Substitutions in a minibinder against an Acinetobacter DUF4878 domain-containing protein

Target sequence: MKKILNLVLSFGLTGMLVACSNVKNPENVAQEYVTAAYKGDSEKMLSYIYIPENVKAQAGSEEMIQGKIKAGAAKAKEQAERKGGVKEISVVDKNIDEANGKGRVTIGVSFKNEGSNSVTDRVKLIKNEDKWKVDL

Starting binder sequence: NDDDIDEFKKFMKIYFLYLLKVYKYHEAYKNGNKVYTKEEIKEALEELLKKIEEQAKKYKKKNKSSGFNNWLILADYEFDKKMIEKLLKELE

Backbone model:
């Protein structure tokens, strides 16, 4: 019992410290979200997405959102593969309003078969329960 | 541009909430709890599909975005369209 509780606290504390590093830094959230998208990792994308409670409470909403994110990630992965795969992902701009818990982070993405050409992905973020999440 | 994406996202969120409501009554109809008639559910689905198509057309006409956000919002549209078409077919 104490060992299970300590494991949960240690994992939660370690996860909180890493998650506080990741989820309290909106740049990291945005960068990991876009990286996951171009890898087709819809589960990791979903872990960063903010779903309002009034939406979450409605029957079928989470399955439909999961389906939407899975479809979008599949398209992003396909486009990345057509361009030879992701070469670099970087933060190129940010505008964080800590007081209101709102942010925008612009992620630059380059591809191996596109030379120095790149695209940008602007990620909207909202602070929810002291964690930065993606605001679709 | 980004304003066009944000505007389209607002409409798609409204339409998604409406789709969830119609989905509730569609599933109730299939299970014998016929709060609305087959024809009323069909008309709601057809109207919703028309509204989604109108907004997607406006977005595609104005949109010059090429990143992931463009693919995500178009995937949202395509998912809702396919869901509505499935629900309509189930009422046939």
């Amino acid at each position: 019992m104490k060992k299970i509780l300590n494991l949960v606290l240690s994992f939660g504390l370690t996860g909180m410290l890493v998650a506080c590093s990741n989820v309290k830094n909106p740049e990291n959230v945005a960068q990991e979200y876009v990286t996951a998208a171009y890898k087709g990792d819809s589960e990791k994308m979903l872990s960063y997405i903010y779903i309002p409670e009034n939406v979450k409470a409605q029957a079928g909403s989470e399955e439909m959102i999961q389906g939407k994110i899975k479809a979008g990630a599949a398209k992003a992965k396909e486009q990345a593969e057509r361009k030879g795969g992701v070469k670099e992902i970087s933060v190129v701009d940010k505008n964080i309003d800590e007081a209101n818990g709102k942010g925008r982070v612009t992620i630059g993405v380059s591809f191996k078969n596109e030379g120095s050409n790149s695209v940008t992905d602007r990620v909207k973020l909202i602070k929810n329960e002291d964690k930065w999440k993606v605001d679709l | 541009n980004d304003d066009d994406i944000d505007e389209f996202k607002k409409f798609m969120k409204i339409y998604f909430l409406y789709l969830l409501k119609v989905y509730k009554y569609h599933e109730a109809y299939k299970n014998g709890n016929k709060v609305y008639t087959k024809e009323e559910i069909k008309e709601a689905l057809e109207e919703l599909l028309k509204k989604i198509e109108e907004q997607a057309k406006k977005y595609k006409k104005k949109n010059k975005s090429s990143g992931f956000n463009n693919w995500l919002i178009l995937a949202d549209y395509e998912f809702d369209k396919k869901m509505i078409e499935k629900l309509l077919k189930e009422l046939e």

The target is a DUF4878 domain-containing protein from Acinetobacter, and the site is mostly helical, with a strand running from Val119 to Arg122 alongside. The 92-residue binder meets it with its first and third helices, both of which contact the target's Met64 and Lys68. The third helix also reaches the target's Ala37, Met45 and Ile69. All structures and outcomes here are computed, and none of these binders has been made or tested.

Q: What happens with histidine in place of the binder's Tyr23, in the first helix, and methionine in place of Ala75, in the third?

A: The variant ranks lower than the starting design. Tyr23 rests against target Met64 and Ala75 against target Ala71, whereas their replacements only graze these partners. Binder Asp76 exchanges a backbone hydrogen bond to target Lys68 for a salt bridge. Looser packing may be the cause, but either substitution could be responsible.

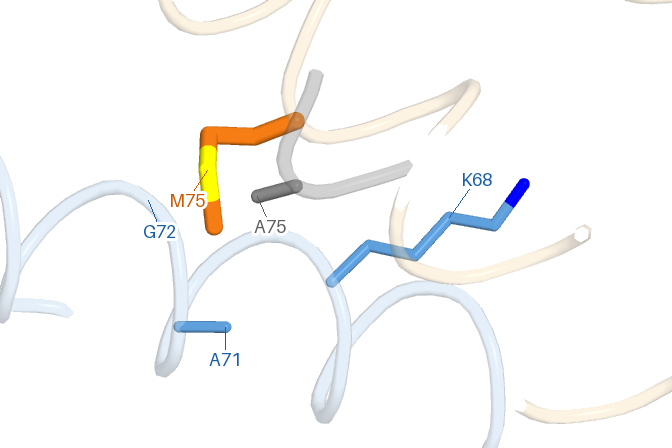
Methionine in place of Ala75 near target Lys68, Ala71 and Gly72, with the old side chain gray, the new one orange and target residues blue. In every panel, a dashed line is a polar contact in that particular model; a bond that most other predictions lack is treated as absent in the text.

Q: What about serine in place of the binder's Gly67, in the loop before the third helix?

A: The modelled interface improves, and Ser67 is carried forward in the best design so far. Like glycine, it only brushes target Tyr38, Val119, Thr120 and Asp121, so its own contacts do not explain the gain. Elsewhere, binder Asp76 gains a salt bridge with target Lys68. Serine is less flexible than glycine and may steady the loop.

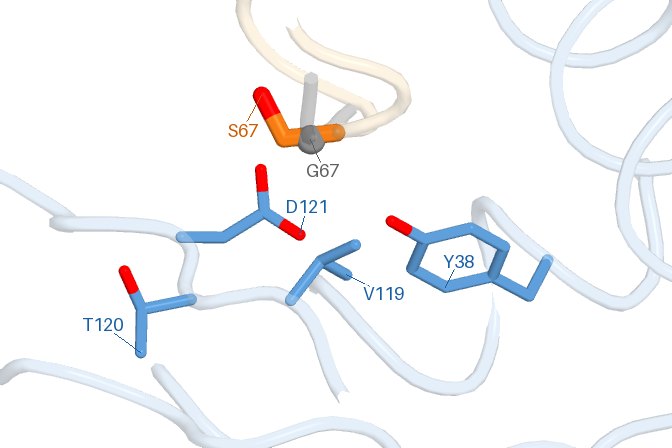
Serine in place of Gly67, beside target Tyr38, Val119, Thr120 and Asp121.

Q: How does proline in place of Ser66, in the same binder loop, fare?

A: It is predicted to weaken binding relative to the best design so far. Both residues lie at the fringe of target Lys83 and Val119, and binder Phe68 even gains packing against target Asp121. The contacts leave the decline unexplained, though proline may constrain the backbone unfavorably.

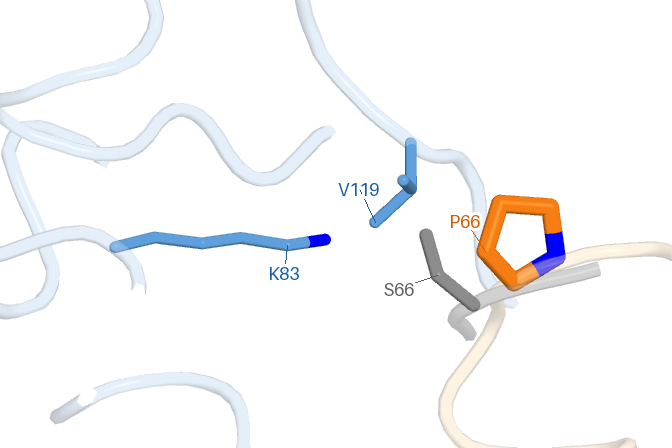
Proline in place of Ser66, near target Lys83 and Val119.

Q: What does isoleucine in place of the binder's Ala75 do?

A: The design ranks far lower. Alanine meets target Ala71, while isoleucine also reaches target Gly72 and Lys75. More contact need not mean a better fit. Together with the earlier methionine variant, this suggests that the helices approach too closely here for a bulky side chain.

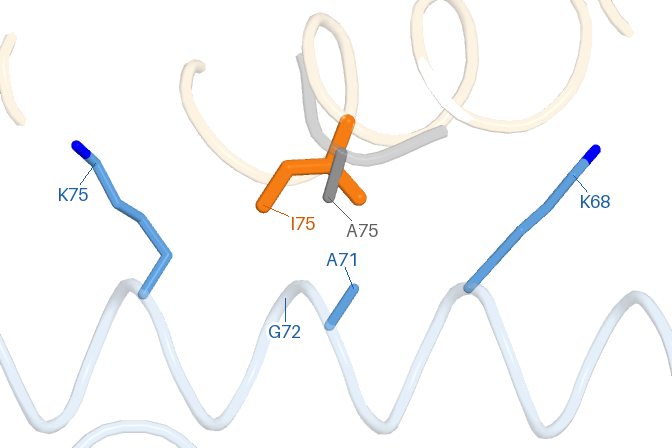
Isoleucine in place of Ala75, facing target Lys68, Ala71, Gly72 and Lys75.

Q: And glutamate in place of Asp80, in the binder's third helix?

A: By the model, this variant is much less likely to bind. Asp80 forms a salt bridge with target Lys68, but the variant cannot be placed reliably on the target, so its contacts are unknown. Glutamate keeps the charge and adds a methylene group, which suggests that reach and geometry matter.

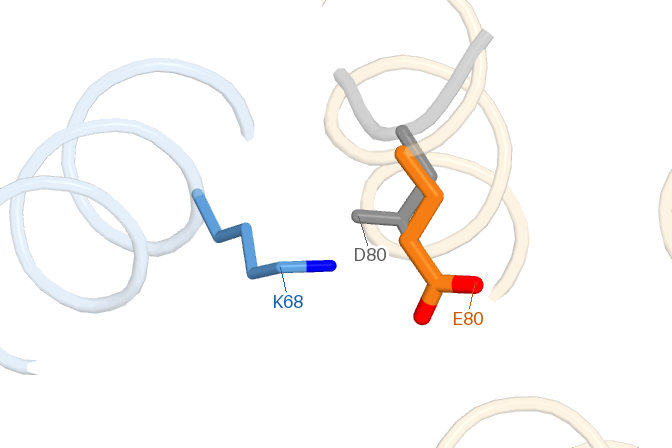
Glutamate in place of Asp80 near target Lys68, with the variant laid onto the earlier design's pose.

Q: What follows from leucine in place of Asp2, at the start of the binder's first helix?

A: The ranking is about the same, and Asp2 stays. Leucine still lies against target Arg122 but cannot form aspartate's salt bridge, so that charge pair appears dispensable.

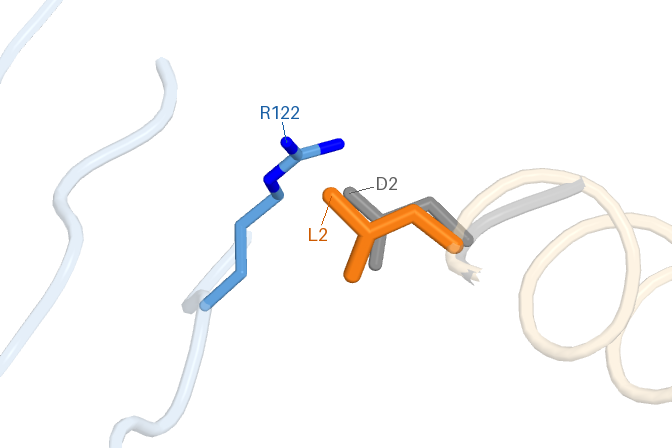
Leucine in place of Asp2, next to target Arg122.

Q: How does the binder fare with leucine in place of Phe16, in the first helix, and methionine in place of Leu72, in the third?

A: It is expected to be a weaker binder. Phe16 spans target Met64, Ile65 and Lys68, while leucine keeps only Met64. Met72 retains the contact with target Ile69 and adds target Gly72, and binder Leu17 and Leu19 pick up target Val55 and Met64, respectively. Losing the broad ring may outweigh these gains, although the pair does not separate the effects.

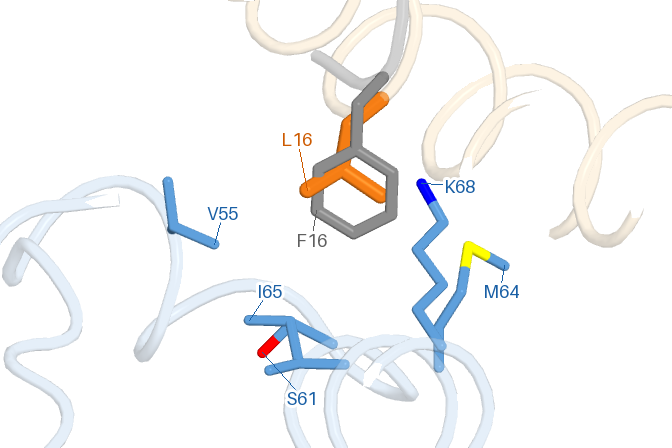
Leucine in place of Phe16, among target Val55, Ser61, Met64, Ile65 and Lys68.

Q: What is the effect of phenylalanine in place of Trp71, in the binder's third helix?

A: Predicted binding is essentially unchanged, and Trp71 remains. The smaller ring gives up target Tyr38 but still covers target Lys75, Ala76 and Gln79, while binder Asn69 gains packing against target Asp121. Either aromatic side chain seems adequate for this surface.

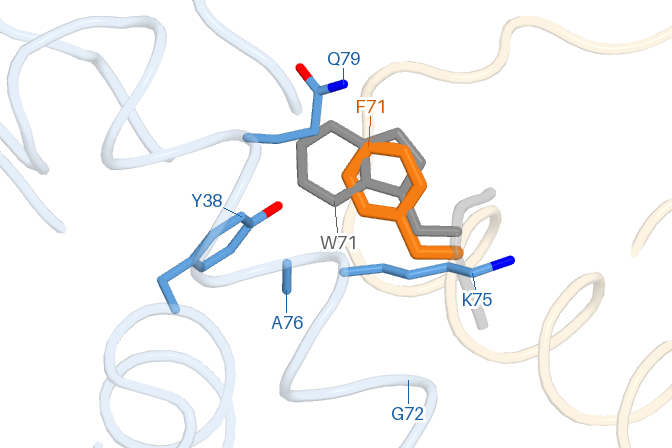
Phenylalanine in place of Trp71, with target Tyr38, Lys75, Ala76 and Gln79.

Q: What about valine in place of the binder's loop residue Ser66, with phenylalanine in place of Met83 in the third helix?

A: The modelled interface deteriorates. Valine, like serine, hardly reaches target Lys83 and Val119, and phenylalanine, like methionine, sits against target Met64. Binder Phe68 adds packing with target Asp121. These contacts reveal neither the cause nor which substitution matters.

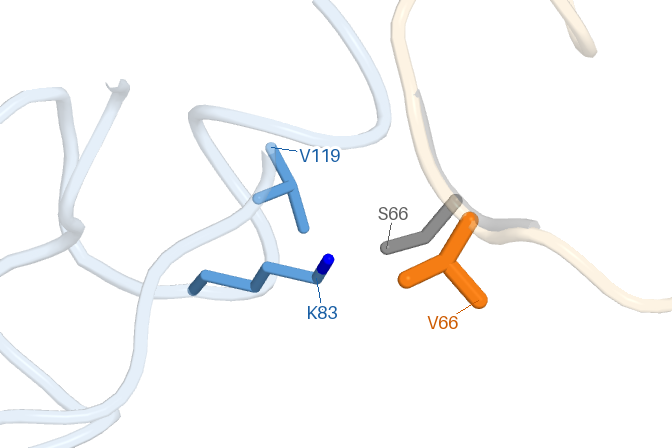
Valine in place of Ser66, near target Lys83 and Val119.

Q: How does isoleucine in place of the binder's Phe16 compare?

A: It is predicted to weaken binding greatly. Isoleucine holds target Met64 but loses Ile65 and Lys68, and binder Tyr23 comes away from target Met64. This lone substitution supports the idea that the ring covers a stretch of helix that shorter aliphatic side chains cannot.

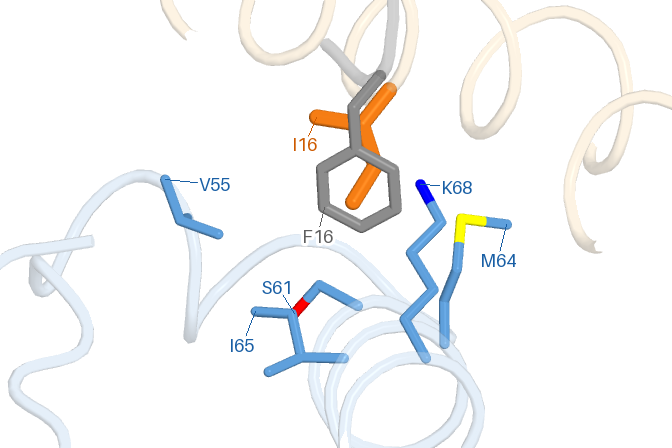
Isoleucine in place of Phe16, among target Val55, Ser61, Met64, Ile65 and Lys68.

Q: What happens with glutamine in place of Leu19, in the binder's first helix, and histidine in place of Phe68, in its third?

A: This variant ranks lower. Position 19 stays marginal to target Met64. Phe68 nestles among target Tyr33, Ala37, Tyr38, Met45 and Ala76, with backbone hydrogen bonds to Tyr38 and Asp121, whereas histidine merely skims target Thr120. Binder Asn69 loses its hydrogen bonds to the target strand and Trp71 loses target Gln79, though Phe16 gains target Val55 and Ser61. Histidine may be too polar for the hydrophobic pocket, but glutamine could also contribute.

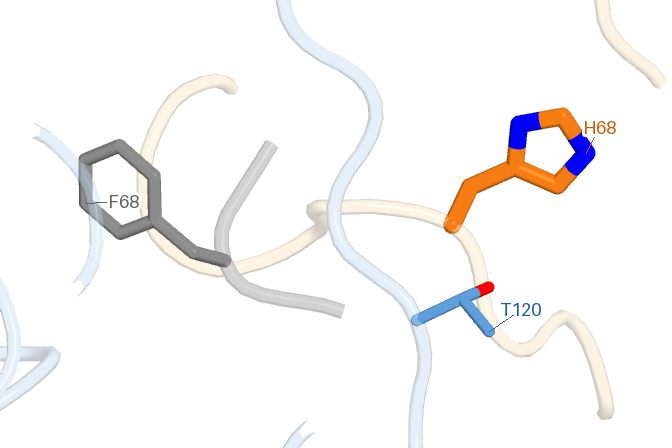
Histidine in place of Phe68 near target Thr120, with the old binder laid onto the new pose.

Q: And lysine in place of Leu20, in the binder's first helix?

A: The modelled interface deteriorates sharply. Leucine fits against target Gln58, Ser61 and Met64, while lysine offers only a hydrogen bond to Gln58. Binder Phe16 also loses target Ile65 and Lys68, and Tyr23 loses target Met64. A charged side chain here seems to unsettle the surrounding nonpolar packing.

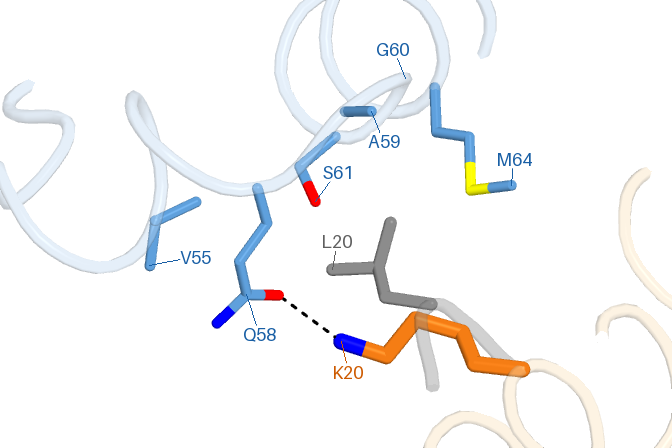
Lysine in place of Leu20, beside target Gln58, Ser61 and Met64.

Q: What comes of leucine in place of Lys13, in the binder's first helix, with tyrosine in place of Phe79, in its third?

A: The result is expected to be a much weaker binder. Leucine removes a positive charge near target Lys124, but it also forfeits the hydrogen bond to the backbone of target Leu136 and finds no lasting contact. Tyrosine keeps phenylalanine's contacts with target Met64, Gly67 and Lys68. The cost could lie in the lost bond, the added hydroxyl or both.

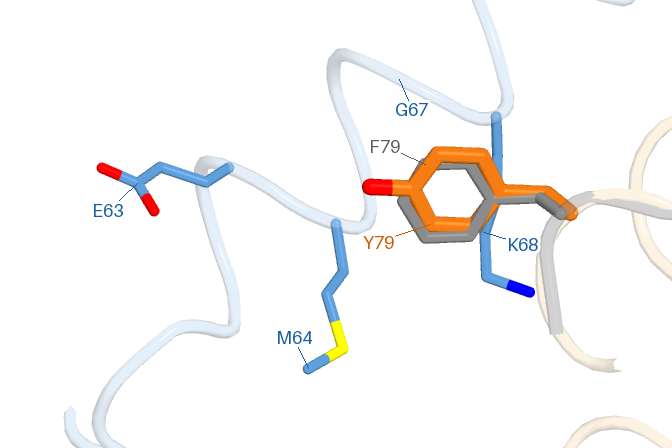
Tyrosine in place of Phe79, facing target Glu63, Met64, Gly67 and Lys68.

Q: How does the binder's third helix take tyrosine in place of both Phe68 and Asp80?

A: The variant is less likely to bind, by the model, and its pose shifts. Tyr68 lies against target Thr120 instead of in the hydrophobic pocket. Tyr80 replaces the salt bridge to target Lys68 with a hydrogen bond and packing. Binder Asn69 loses its hydrogen bonds to the strand and Phe16 loses target Lys68, while Lys13 gains a salt bridge with target Asp135 and Leu19 meets target Met64. Both the vacated pocket and the lost charge are plausible causes.

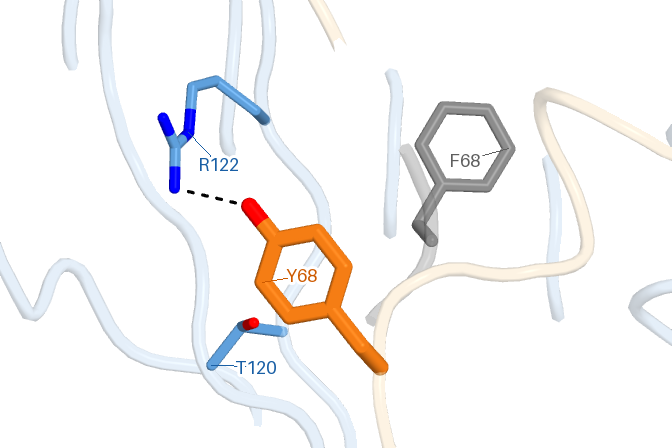
Tyrosine in place of Phe68 near target Thr120 and Arg122, with the old binder laid onto the new pose.

Q: What does serine in place of the binder's Asp2 do?

A: It ranks about level with the best design so far and is not kept. A hydrogen bond to target Arg122 replaces the salt bridge and packing. As with leucine, the position seems not to need a negative charge.

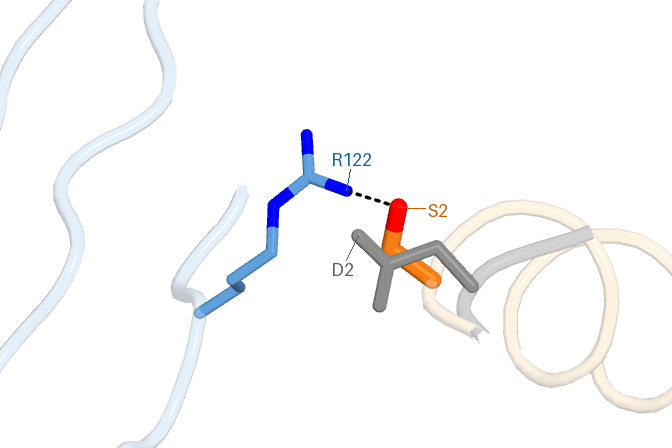
Serine in place of Asp2, next to target Arg122.

Q: What about phenylalanine in place of both Leu19 and Leu20 of the binder?

A: Binding is predicted to weaken considerably. Phe19 now presses on target Met64, and Phe20 adds target Ala59 and Gly60 to leucine's contacts. Binder Phe16 gains target Val55 but loses Lys68, and both Tyr23 and Met83 lose target Met64. One or both new rings may crowd their neighbors out of position.

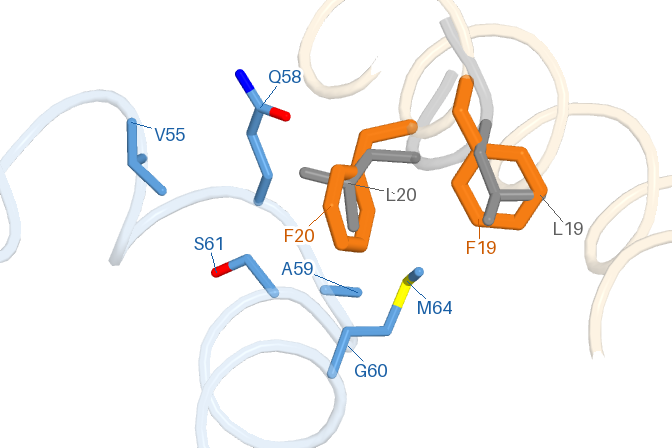
Phenylalanine in place of Leu19 and Leu20, with target Val55, Gln58, Ala59, Gly60, Ser61 and Met64.

Q: What happens with leucine in place of Phe68 and methionine in place of Leu72, a turn apart in the binder's third helix?

A: The variant ranks far higher, and both substitutions are kept. Leu68 retains target Ala37 and the backbone hydrogen bond to target Asp121, and gains packing with Val34 and Asp121. It gives up target Tyr33, Tyr38, Met45 and Ala76, but Met72 now reaches target Met45 and Gly72 as well as Ile69. Binder Asn69 loses its backbone hydrogen bond to target Asp121. The two nonpolar side chains may share the pocket more comfortably. Neither appears alone in any variant, so the credit belongs to the pair.

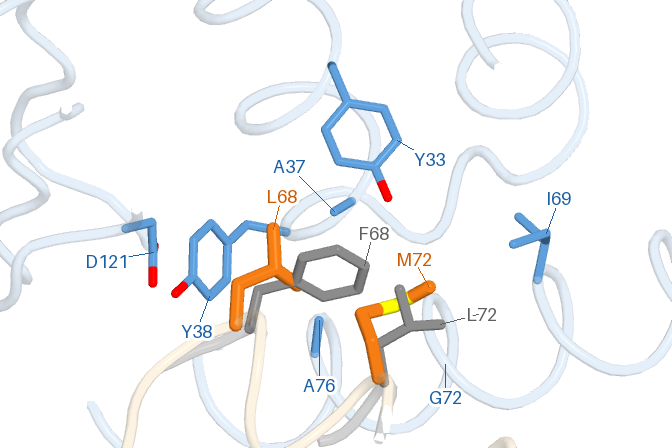
Leucine in place of Phe68 and methionine in place of Leu72, among target Tyr33, Ala37, Tyr38, Ile69, Gly72, Ala76 and Asp121.

This last variant, carrying Ser67, Leu68 and Met72, is the best design overall. It ranks far higher than the start, and its interface is predicted with confidence.

Final binder sequence: NDDDIDEFKKFMKIYFLYLLKVYKYHEAYKNGNKVYTKEEIKEALEELLKKIEEQAKKYKKKNKSSSLNNWMILADYEFDKKMIEKLLKELE

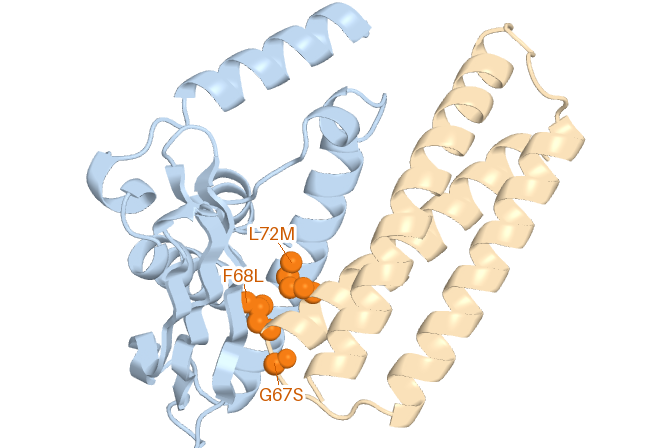
The final complex, with the target pale blue, the binder pale orange and the side chains that differ from the start as orange spheres.

The predictions favor a binder that fills two largely nonpolar regions. In the pocket around target Val34, Ala37, Met45 and Ile69, they prefer leucine at binder position 68 paired with methionine at 72, preceded by serine at 67. The more polar histidine and tyrosine at 68 both sit outside this pocket in lower-ranking pairs. Around target Met64, they favor phenylalanine at binder position 16 and leucine at 20, with Tyr23, Phe79 and Met83 completing the packing.

They also favor a small alanine at binder position 75, opposite target Ala71, and aspartate at 80 to pair with target Lys68. Binder Lys13 may be worth keeping for its hydrogen bond, though that evidence comes from a pair. Position 2 is tolerant, and 71 accepts tryptophan or phenylalanine. By the model, the changes to avoid are bulk at 75, a longer acid at 80, a smaller aliphatic side chain at 16, lysine at 20, rings at both 19 and 20, and proline at 66.